Client: The target is a cold-shock protein from Pseudomonadota. The site is a patch of aromatic residues on its strands, with a neighbouring helix and arginine-bearing loop.

Target: MFAGIEPEPVIEEEPVDQQPQSDKPVGANNGVVKWFSTDKGYGFIQDDDGSEVFVHFRSIVGEGRRILREGQNVTFDVVTSDKGPQADNVRGA

Starting antibody Fv: VH: EVQLQQSGAELVKPGASVKLSCKASGYTFTDSEMHWVKQRPGQGLEWIGLIYPEFGATYYNEKFKTRATLTVDKSSSTAYMQLSSLTSEDSAVYYCARERFSSTNFYFDVWGTGTTVTVSS VL: QIVLTQSPALMAASPGEKVTITCSVSSSVSGSFLHWYQQKSETSPKPWIYGASNLASGVPIRFSGSGSGTSYSLTISSLEAEDAATYYCQQTGYLPLTFGGGTKLEIK

Folding the sequences together gives this model.
């Protein structure tokens, strides 16, 4: 069983807690979700500065299983690692 | 059979560094997250961090962020953890553990054999 | 960070008795991110119950898990000698990932 089981659609059947909620300040970076795999729980954000930033579902503000949609506007913080930029404190904009 | 084989015991002095290895077999190495966990004698399990082998992306527990470095070698299906500036508090068994990519399962389904690190002067 | 508090820390029970251990979570966690591991002396932890209530492969049906939100439990319906071990709960939903302090179960 490899592919996402959901037909194309993961459409309107979104998890309840997709909206980020946090006590942290809104992140300084803006971007657009390039893609996000709901099966694997990660994806990439296209930062407005041109870079691509890795995002894991655990870094999205909210409860339960957090997901993003392709084309969604987001705010976030960037944490630099040996392998490049990674997102934290990710919120829908 | 999925297995995570860890390197042998380490005896090191305070202030030194150690690099532990975790060789994966029986599955496609880049299809799962790799986690590292510390267990001191008489204490519970403490999460150190994770790495995504495909992209090398890492997330660390703040307690270890300045001293731990997680890496992988995809060609040998091996994950590594380097821990620097060792103190007696670092004497522990260190485990690697796999978290499967799954729409419903985000638990550690396979644990490594463990590596005992002893820090003594 | 989310703190998991297990109770009791240490217990002993006789074969055939019902055993329940609990995991109290400082902030609500979806059950799909709450897991249990069994660890015997000098060995690696083993997955035991995942997603609050699902038995891992090879786990006897006398084990069950339940709970939601901030309160979870692992139950052994009729204790057997081989169940002597330390049991840890874990949450994997939020960074940093955290474990409970463990419950050491001994046979009288």
């Amino acid at each position: 069983m490899f592919a996402g089981i959901e037909p194309e659609p993961v459409i309107e059947e979104e998890p309840v807690d997709q909206q980020p909620q946090s006590d942290k300040p809104v992140g300084a970076n803006n971007g657009v979700v390039k893609w996000f795999s709901t099966d694997k729980g990660y994806g990439f954000i296209q930062d407005d500065d041109g870079s691509e930033v890795f995002v894991h579902f655990r870094s999205i503000v909210g409860e339960g299983r957090r997901i993003l949609r392709e084309g969604q506007n987001v705010t976030f913080d960037v944490v630099t690692s040996d392998k490049g930029p990674q997102a934290d404190n990710v919120r829908g904009a | 059979e999925v297995q995570l084989q860890q390197s042998g015991a380490e005896l090191v002095k305070p202030g030194a560094s150690v690099k532990l290895s975790c060789k994966a077999s029986g599955y496609t190495f880049t299809d799962s997250e790799m986690h590292w966990v510390k267990q001191r004698p008489g204490q519970g399990l403490e999460w150190i961090g994770l790495i995504y082998p495909e992209f090398g992306a890492t997330y660390y527990n703040e307690k270890f962020k300045t001293r731990a470095t997680l890496t992988v070698d995809k060609s040998s299906s091996t994950a590594y953890m380097q821990l620097s500036s060792l103190t007696s508090e670092d004497s522990a068994v260190y485990y690697c553990a796999r978290e499967r990519f799954s729409s419903t399962n985000f638990y550690f389904d396979v644990w490594g054999t463990g590596t005992t690190v002893t820090v003594s002067s | 960070q989310i703190v998991l508090t297990q109770s009791p820390a240490l217990m002993a029970a006789s074969p055939g008795e019902k055993v329940t251990i609990t995991c109290s979570v400082s902030s609500s966690v979806s059950g799909s991110f709450l897991h249990w591991y069994q660890q015997k002396s000098e060995t690696s932890p083993k997955p035991w119950i995942y997603g609050a209530s699902n038995l891992a492969s090879g786990v006897p049906i006398r084990f069950s898990g339940s709970g939601s939100g901030t309160s979870y439990s692992l139950t052994i319906s009729s204790l057997e000698a081989e169940d002597a071990a330390t049991y840890y709960c874990q949450q994997t939903g939020y960074l940093p990932l955290t474990f409970g302090g463990g419950t050491k179960l001994e046979i009288k």

How do they meet?

Consultant: Numbering runs sequentially along each chain, and residues without a VH or VL label are the target's. CDR-H2 covers Y42, F44, F54 and H56, while VH E33 and VH E99 form salt bridges with R58. CDR-H3 and the VL loops meet F57, R65 and R66. All structures, and all verdicts on whether a swap strengthens, weakens or maintains binding, are computed rather than measured.

Client: The first trial is VH Y52R+G56Y+A57P. The tyrosine lies against Y42, F54 and H56, hydrogen-bonding to H56. The glycine grazes K83, and the alanine touches F54.

Consultant: It ranks far below the starting design, which remains the incumbent, our best so far. No reliable binding arrangement emerges. A charge among aromatics or a proline-distorted loop could be responsible.

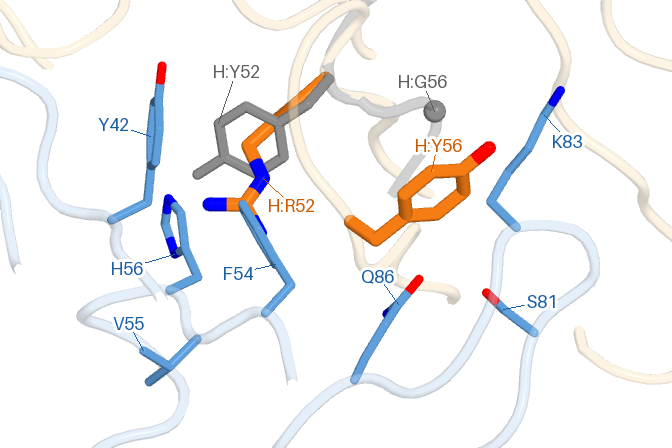
VH Y52R+G56Y laid onto the earlier pose near Y42, F54, H56 and K83, with old side chains gray, new ones orange and target residues blue. These views use one predicted model apiece and draw its polar contacts as dashes; the text counts only contacts that most of the models share.

Client: What about VL T92Y? This CDR-L3 threonine has a backbone hydrogen bond with R58.

Consultant: That is a far poorer predicted binder, with no dependable placement. Tyrosine has the same backbone, so its bulky ring probably doesn't fit.

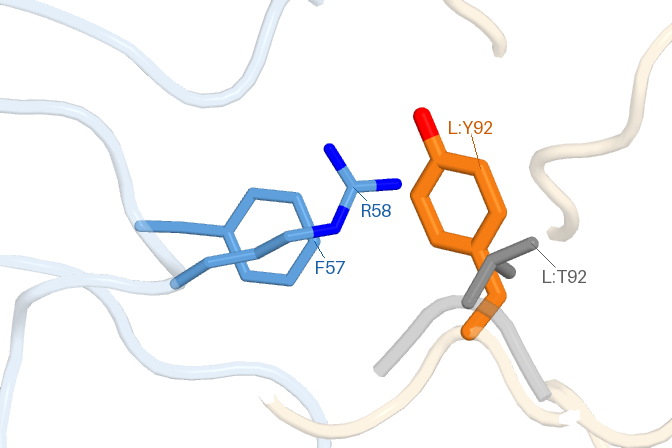
VL T92Y laid onto the earlier pose beside F57 and R58.

Client: And VL Y94W+L97F? The tyrosine touches R66 and hydrogen-bonds to G64's backbone; the leucine rests against R58.

Consultant: It ranks about level, so the incumbent stays. The pose moves, with VL W94 meeting G62 and E63 and VL F97 only brushing R58. CDR-H2 gains contacts with R58 and S59 but loses some on the aromatic patch, perhaps an even trade.

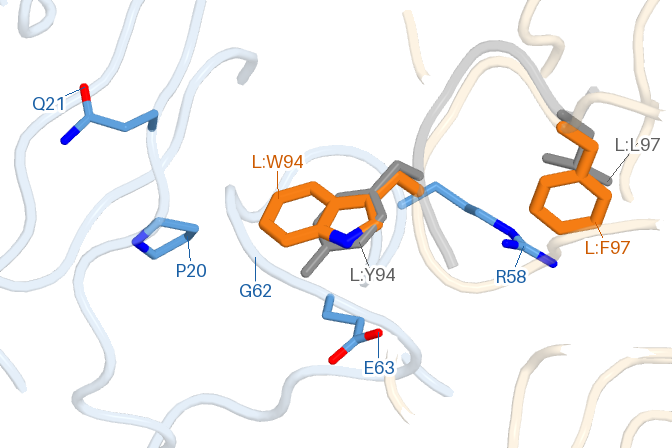
VL Y94W+L97F near R58, G62 and E63, with the old binder laid onto the new pose.

Client: Next is VH Y52S+F55L with VL T92Q. Both old rings cover the aromatic patch, VH F55 at Y42 and F44, and the threonine bonds to R58.

Consultant: This ranks far lower, and its docking is uncertain. Shrinking both rings may remove too much nonpolar surface, though the glutamine could also be to blame.

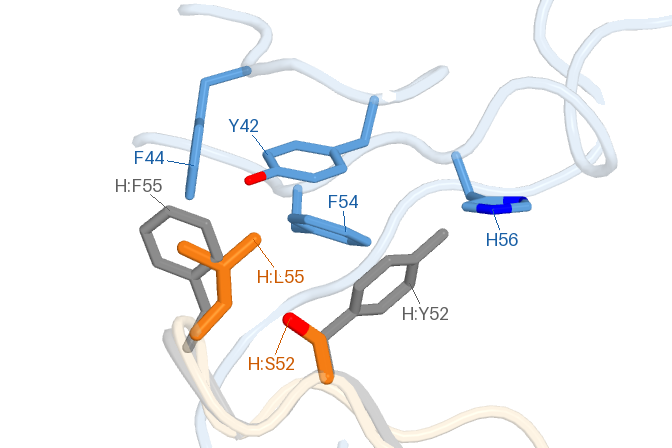
VH Y52S+F55L laid onto the earlier pose by Y42, F44, F54 and H56.

Client: How does VH G56V fare, replacing the glycine that grazes K83?

Consultant: Predicted binding is about unchanged, and the swap isn't kept. Valine makes fuller contact with K83, but leaning on a flexible lysine probably earns little.

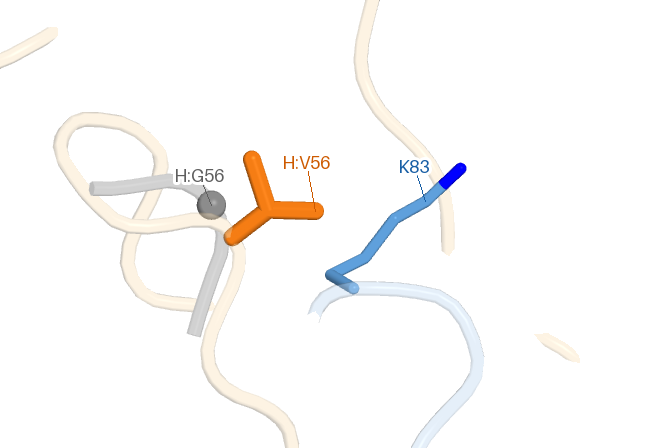
VH G56V beside K83.

Client: Consider VH G56E with VL F33Q+Y94R. The glycine skirts K83, the phenylalanine covers F57, G64 and R65, and the tyrosine meets G64 and R66.

Consultant: The result is a far poorer predicted binder whose position is unresolved. Plausibly, glutamine loses the ring's packing and arginine is repelled by the positive loop.

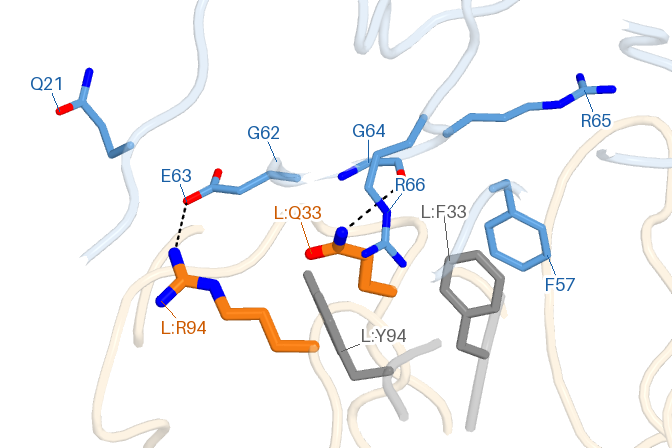
VL F33Q+Y94R near F57, G64, R65 and R66.

Client: What of VH E33Y with VL F33L+G93D? The glutamate bonds to H56 and R58, the phenylalanine spans F57, G64 and R65, and the glycine's backbone bonds to R66.

Consultant: It ranks far lower, without a trustworthy pose. Losing the R58 salt bridge is a reasonable suspect, but the swaps can't be separated.

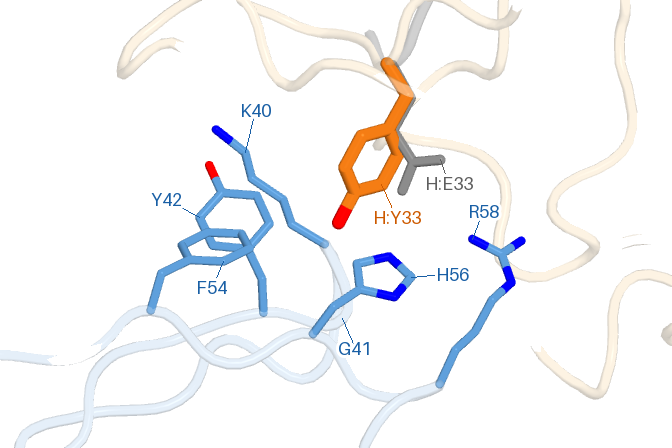
VH E33Y laid onto the earlier pose near Y42, H56 and R58.

Client: And VH F55L+Y59N with VL G93K? The phenylalanine touches Y42 and F44, the tyrosine F54 and H56, and the glycine R66.

Consultant: Predicted binding is far poorer, and no clear complex forms. Thinner cover over the aromatics may hurt, as may a lysine beside R66.

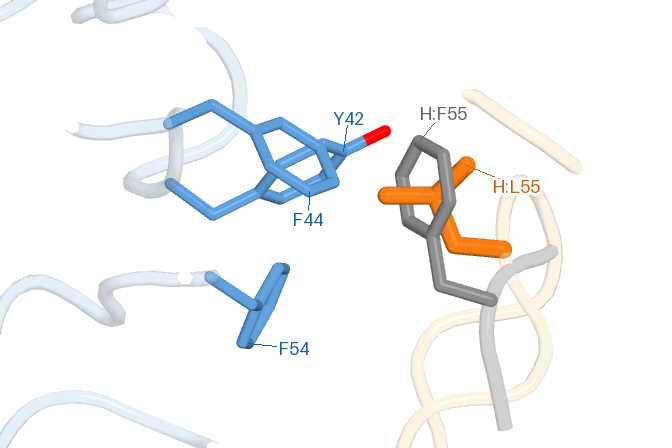
VH F55L with Y42, F44 and F54.

Client: Next comes VH S103D with VL L95W. The serine's backbone hydrogen-bonds to R65, and the leucine lies against R58.

Consultant: This ranks higher and becomes the incumbent. VL W95 spans H56 and R58 and hydrogen-bonds to S59, while VH D103 merely brushes T38. Elsewhere, VH Y59 reaches Q86 and VL Y94 loses its bond to G64. Tryptophan's broad ring and NH donor seem suited to this spot, although neither swap is tested alone.

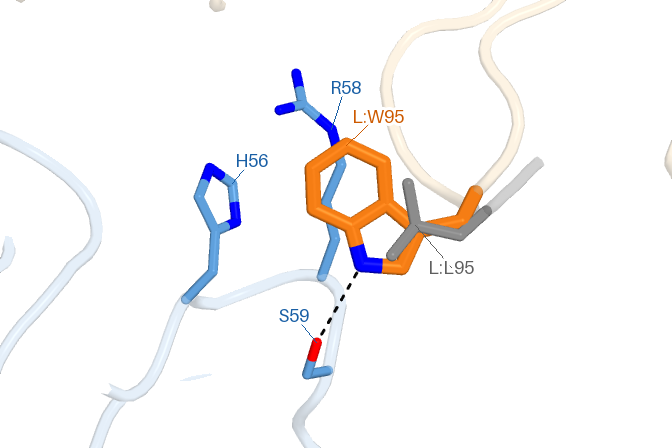
VL L95W with H56, R58 and S59.

Client: What about VH A57I+T104D with VL A52T? VH A57 touches F54; the other two make no lasting target contact.

Consultant: It is a better predicted binder, so all three carry forward. VH I57 keeps the F54 contact, VH D104 forms a salt bridge with R65, and VL T52 stays unengaged. As the pose adjusts, VH F55 gains F54 and VH F106 gains G41, while VH Y59 leaves Q86 and VH F101 leaves K40. Charge pairing and added nonpolar bulk may both contribute.

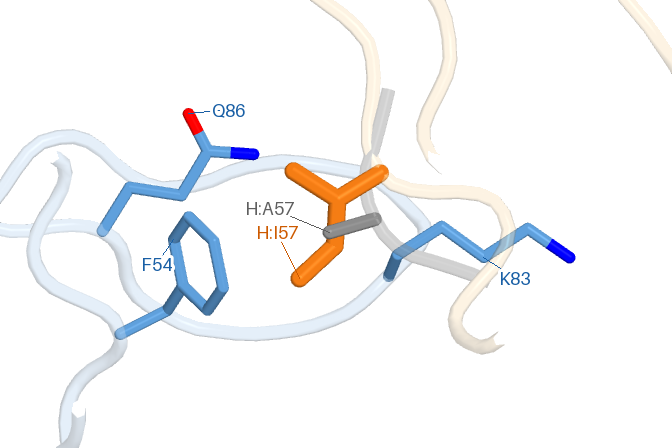
VH A57I near F54, K83 and Q86.

Client: Take VH F106Y with VL F33I+G93K. VH F106 touches D39, K40, G41 and F57; VL F33 covers F57, G64 and R65; VL G93 bonds to R66.

Consultant: That ranks far below the incumbent. In a shifted pose, VH Y106 retains G41 and F57 and hydrogen-bonds to T38's backbone. VL K93 keeps the backbone bond and lies against R66, but VL I33 disengages. Lost ring packing and adjacent positive charges are the likely costs.

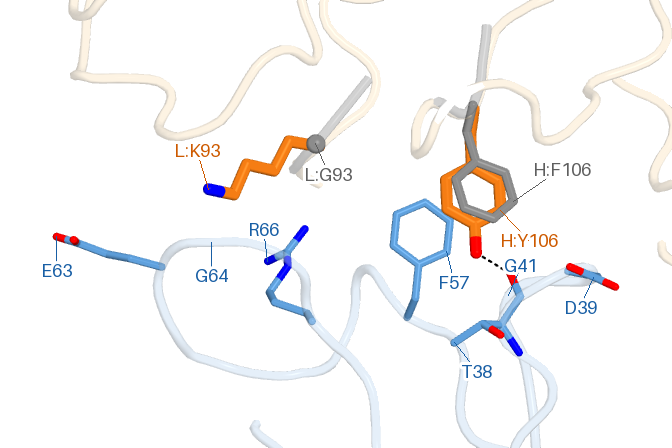
VH F106Y and VL G93K near T38, G41, F57 and R66.

Client: And VH F101Y, where the phenylalanine now rests on D39 and R65?

Consultant: The two rank about equally, so phenylalanine stays. The pose shifts, and tyrosine keeps both contacts while adding a hydrogen bond to R65. That bond may only repay the cost of shedding water.

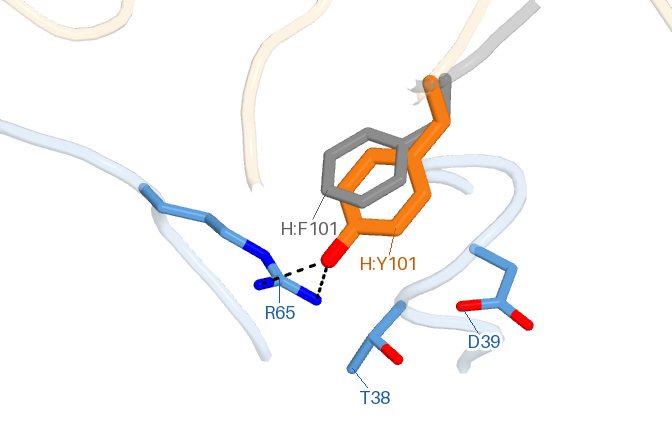
VH F101Y beside T38, D39 and R65.

Client: How about VH Y52V? The tyrosine still contacts Y42, F54 and H56, with its hydrogen bond to H56.

Consultant: Valine gives a better predicted binder, the new incumbent. It touches only Y42, so the contacts don't explain the gain. Perhaps a compact nonpolar group lets its neighbours settle. Arginine and serine here came with other swaps, so their own effects are unknown.

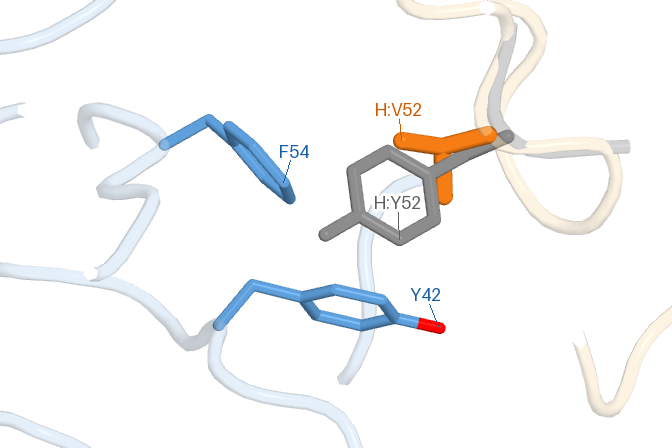
VH Y52V near Y42 and F54, with the old binder laid onto the new pose.

Client: What happens with VH Y59N+D104P? The tyrosine sits against F54 and H56, and the aspartate pairs with R65.

Consultant: It ranks far lower. The pose changes, neither new residue holds a target contact, and VH F106 loses K40. Giving up both aromatic packing and a salt bridge probably accounts for it.

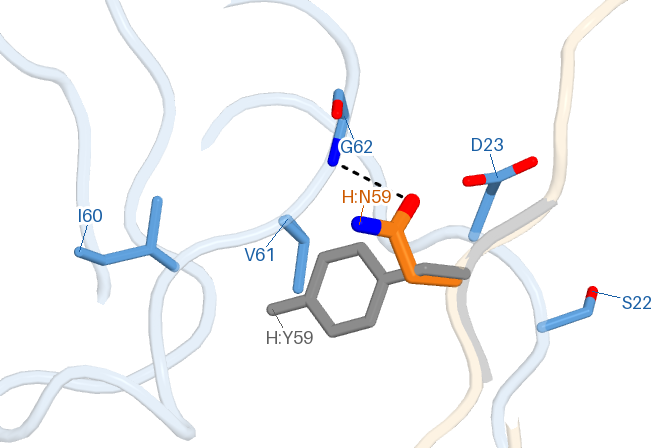
VH Y59N with S22, D23, I60, V61 and G62, the old binder laid onto the new pose.

Client: And VH I57S+E99D? The isoleucine touches F54 and Q86, and the glutamate pairs with R58.

Consultant: This far poorer predicted binder can't be placed reliably. Serine offers little nonpolar surface, and aspartate may be too short to reach R58.

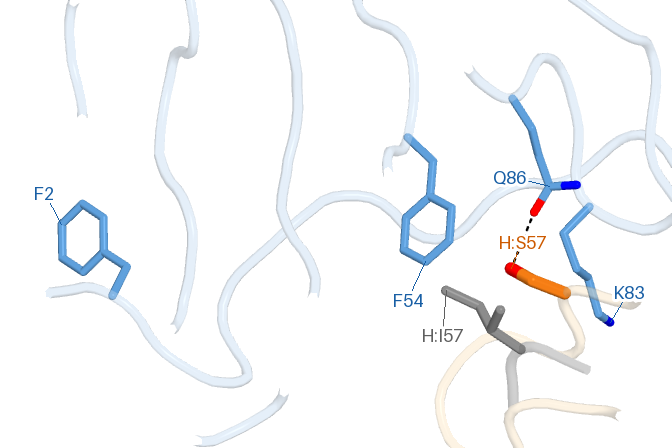
VH I57S near F54, K83 and Q86.

Client: Which design is best overall?

Consultant: The one carrying VH Y52V+A57I+S103D+T104D and VL A52T+L95W. It ranks far higher than the start, with a confidently predicted interface.

Its sequence: VH: EVQLQQSGAELVKPGASVKLSCKASGYTFTDSEMHWVKQRPGQGLEWIGLIVPEFGITYYNEKFKTRATLTVDKSSSTAYMQLSSLTSEDSAVYYCARERFSDDNFYFDVWGTGTTVTVSS VL: QIVLTQSPALMAASPGEKVTITCSVSSSVSGSFLHWYQQKSETSPKPWIYGTSNLASGVPIRFSGSGSGTSYSLTISSLEAEDAATYYCQQTGYWPLTFGGGTKLEIK

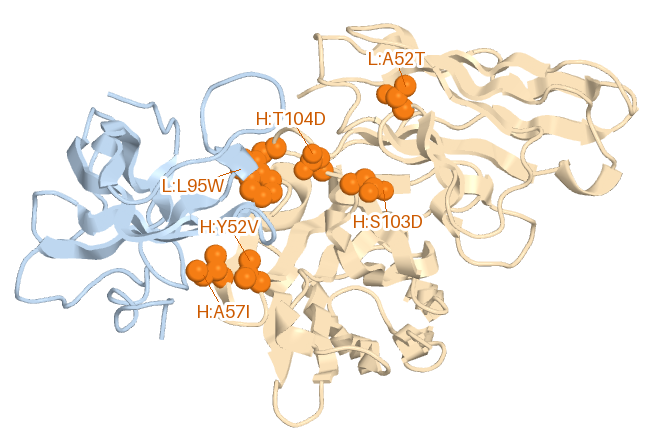
The whole final complex, with the target pale blue, the binder pale orange and side chains that differ from the start as orange spheres.

Client: So what does this target want from a binder?

Consultant: The predictions favor nonpolar cover over Y42, F44, F54 and H56: rings at VH 55 and 59, a compact valine at VH 52 and isoleucine at VH 57. They favor acids facing the arginines, with VH E33 and VH E99 at R58 and VH D104 at R65. Around the helix, they favor VL W95 by R58 and S59, and VL F33 and VH F106 against F57.

They disfavor a bulky ring at VL 92. Less certainly, since those swaps came in groups, they disfavor positive charges near R66, small polar residues over the aromatic patch, losing the VL 33 ring, and removing or shortening the paired acids.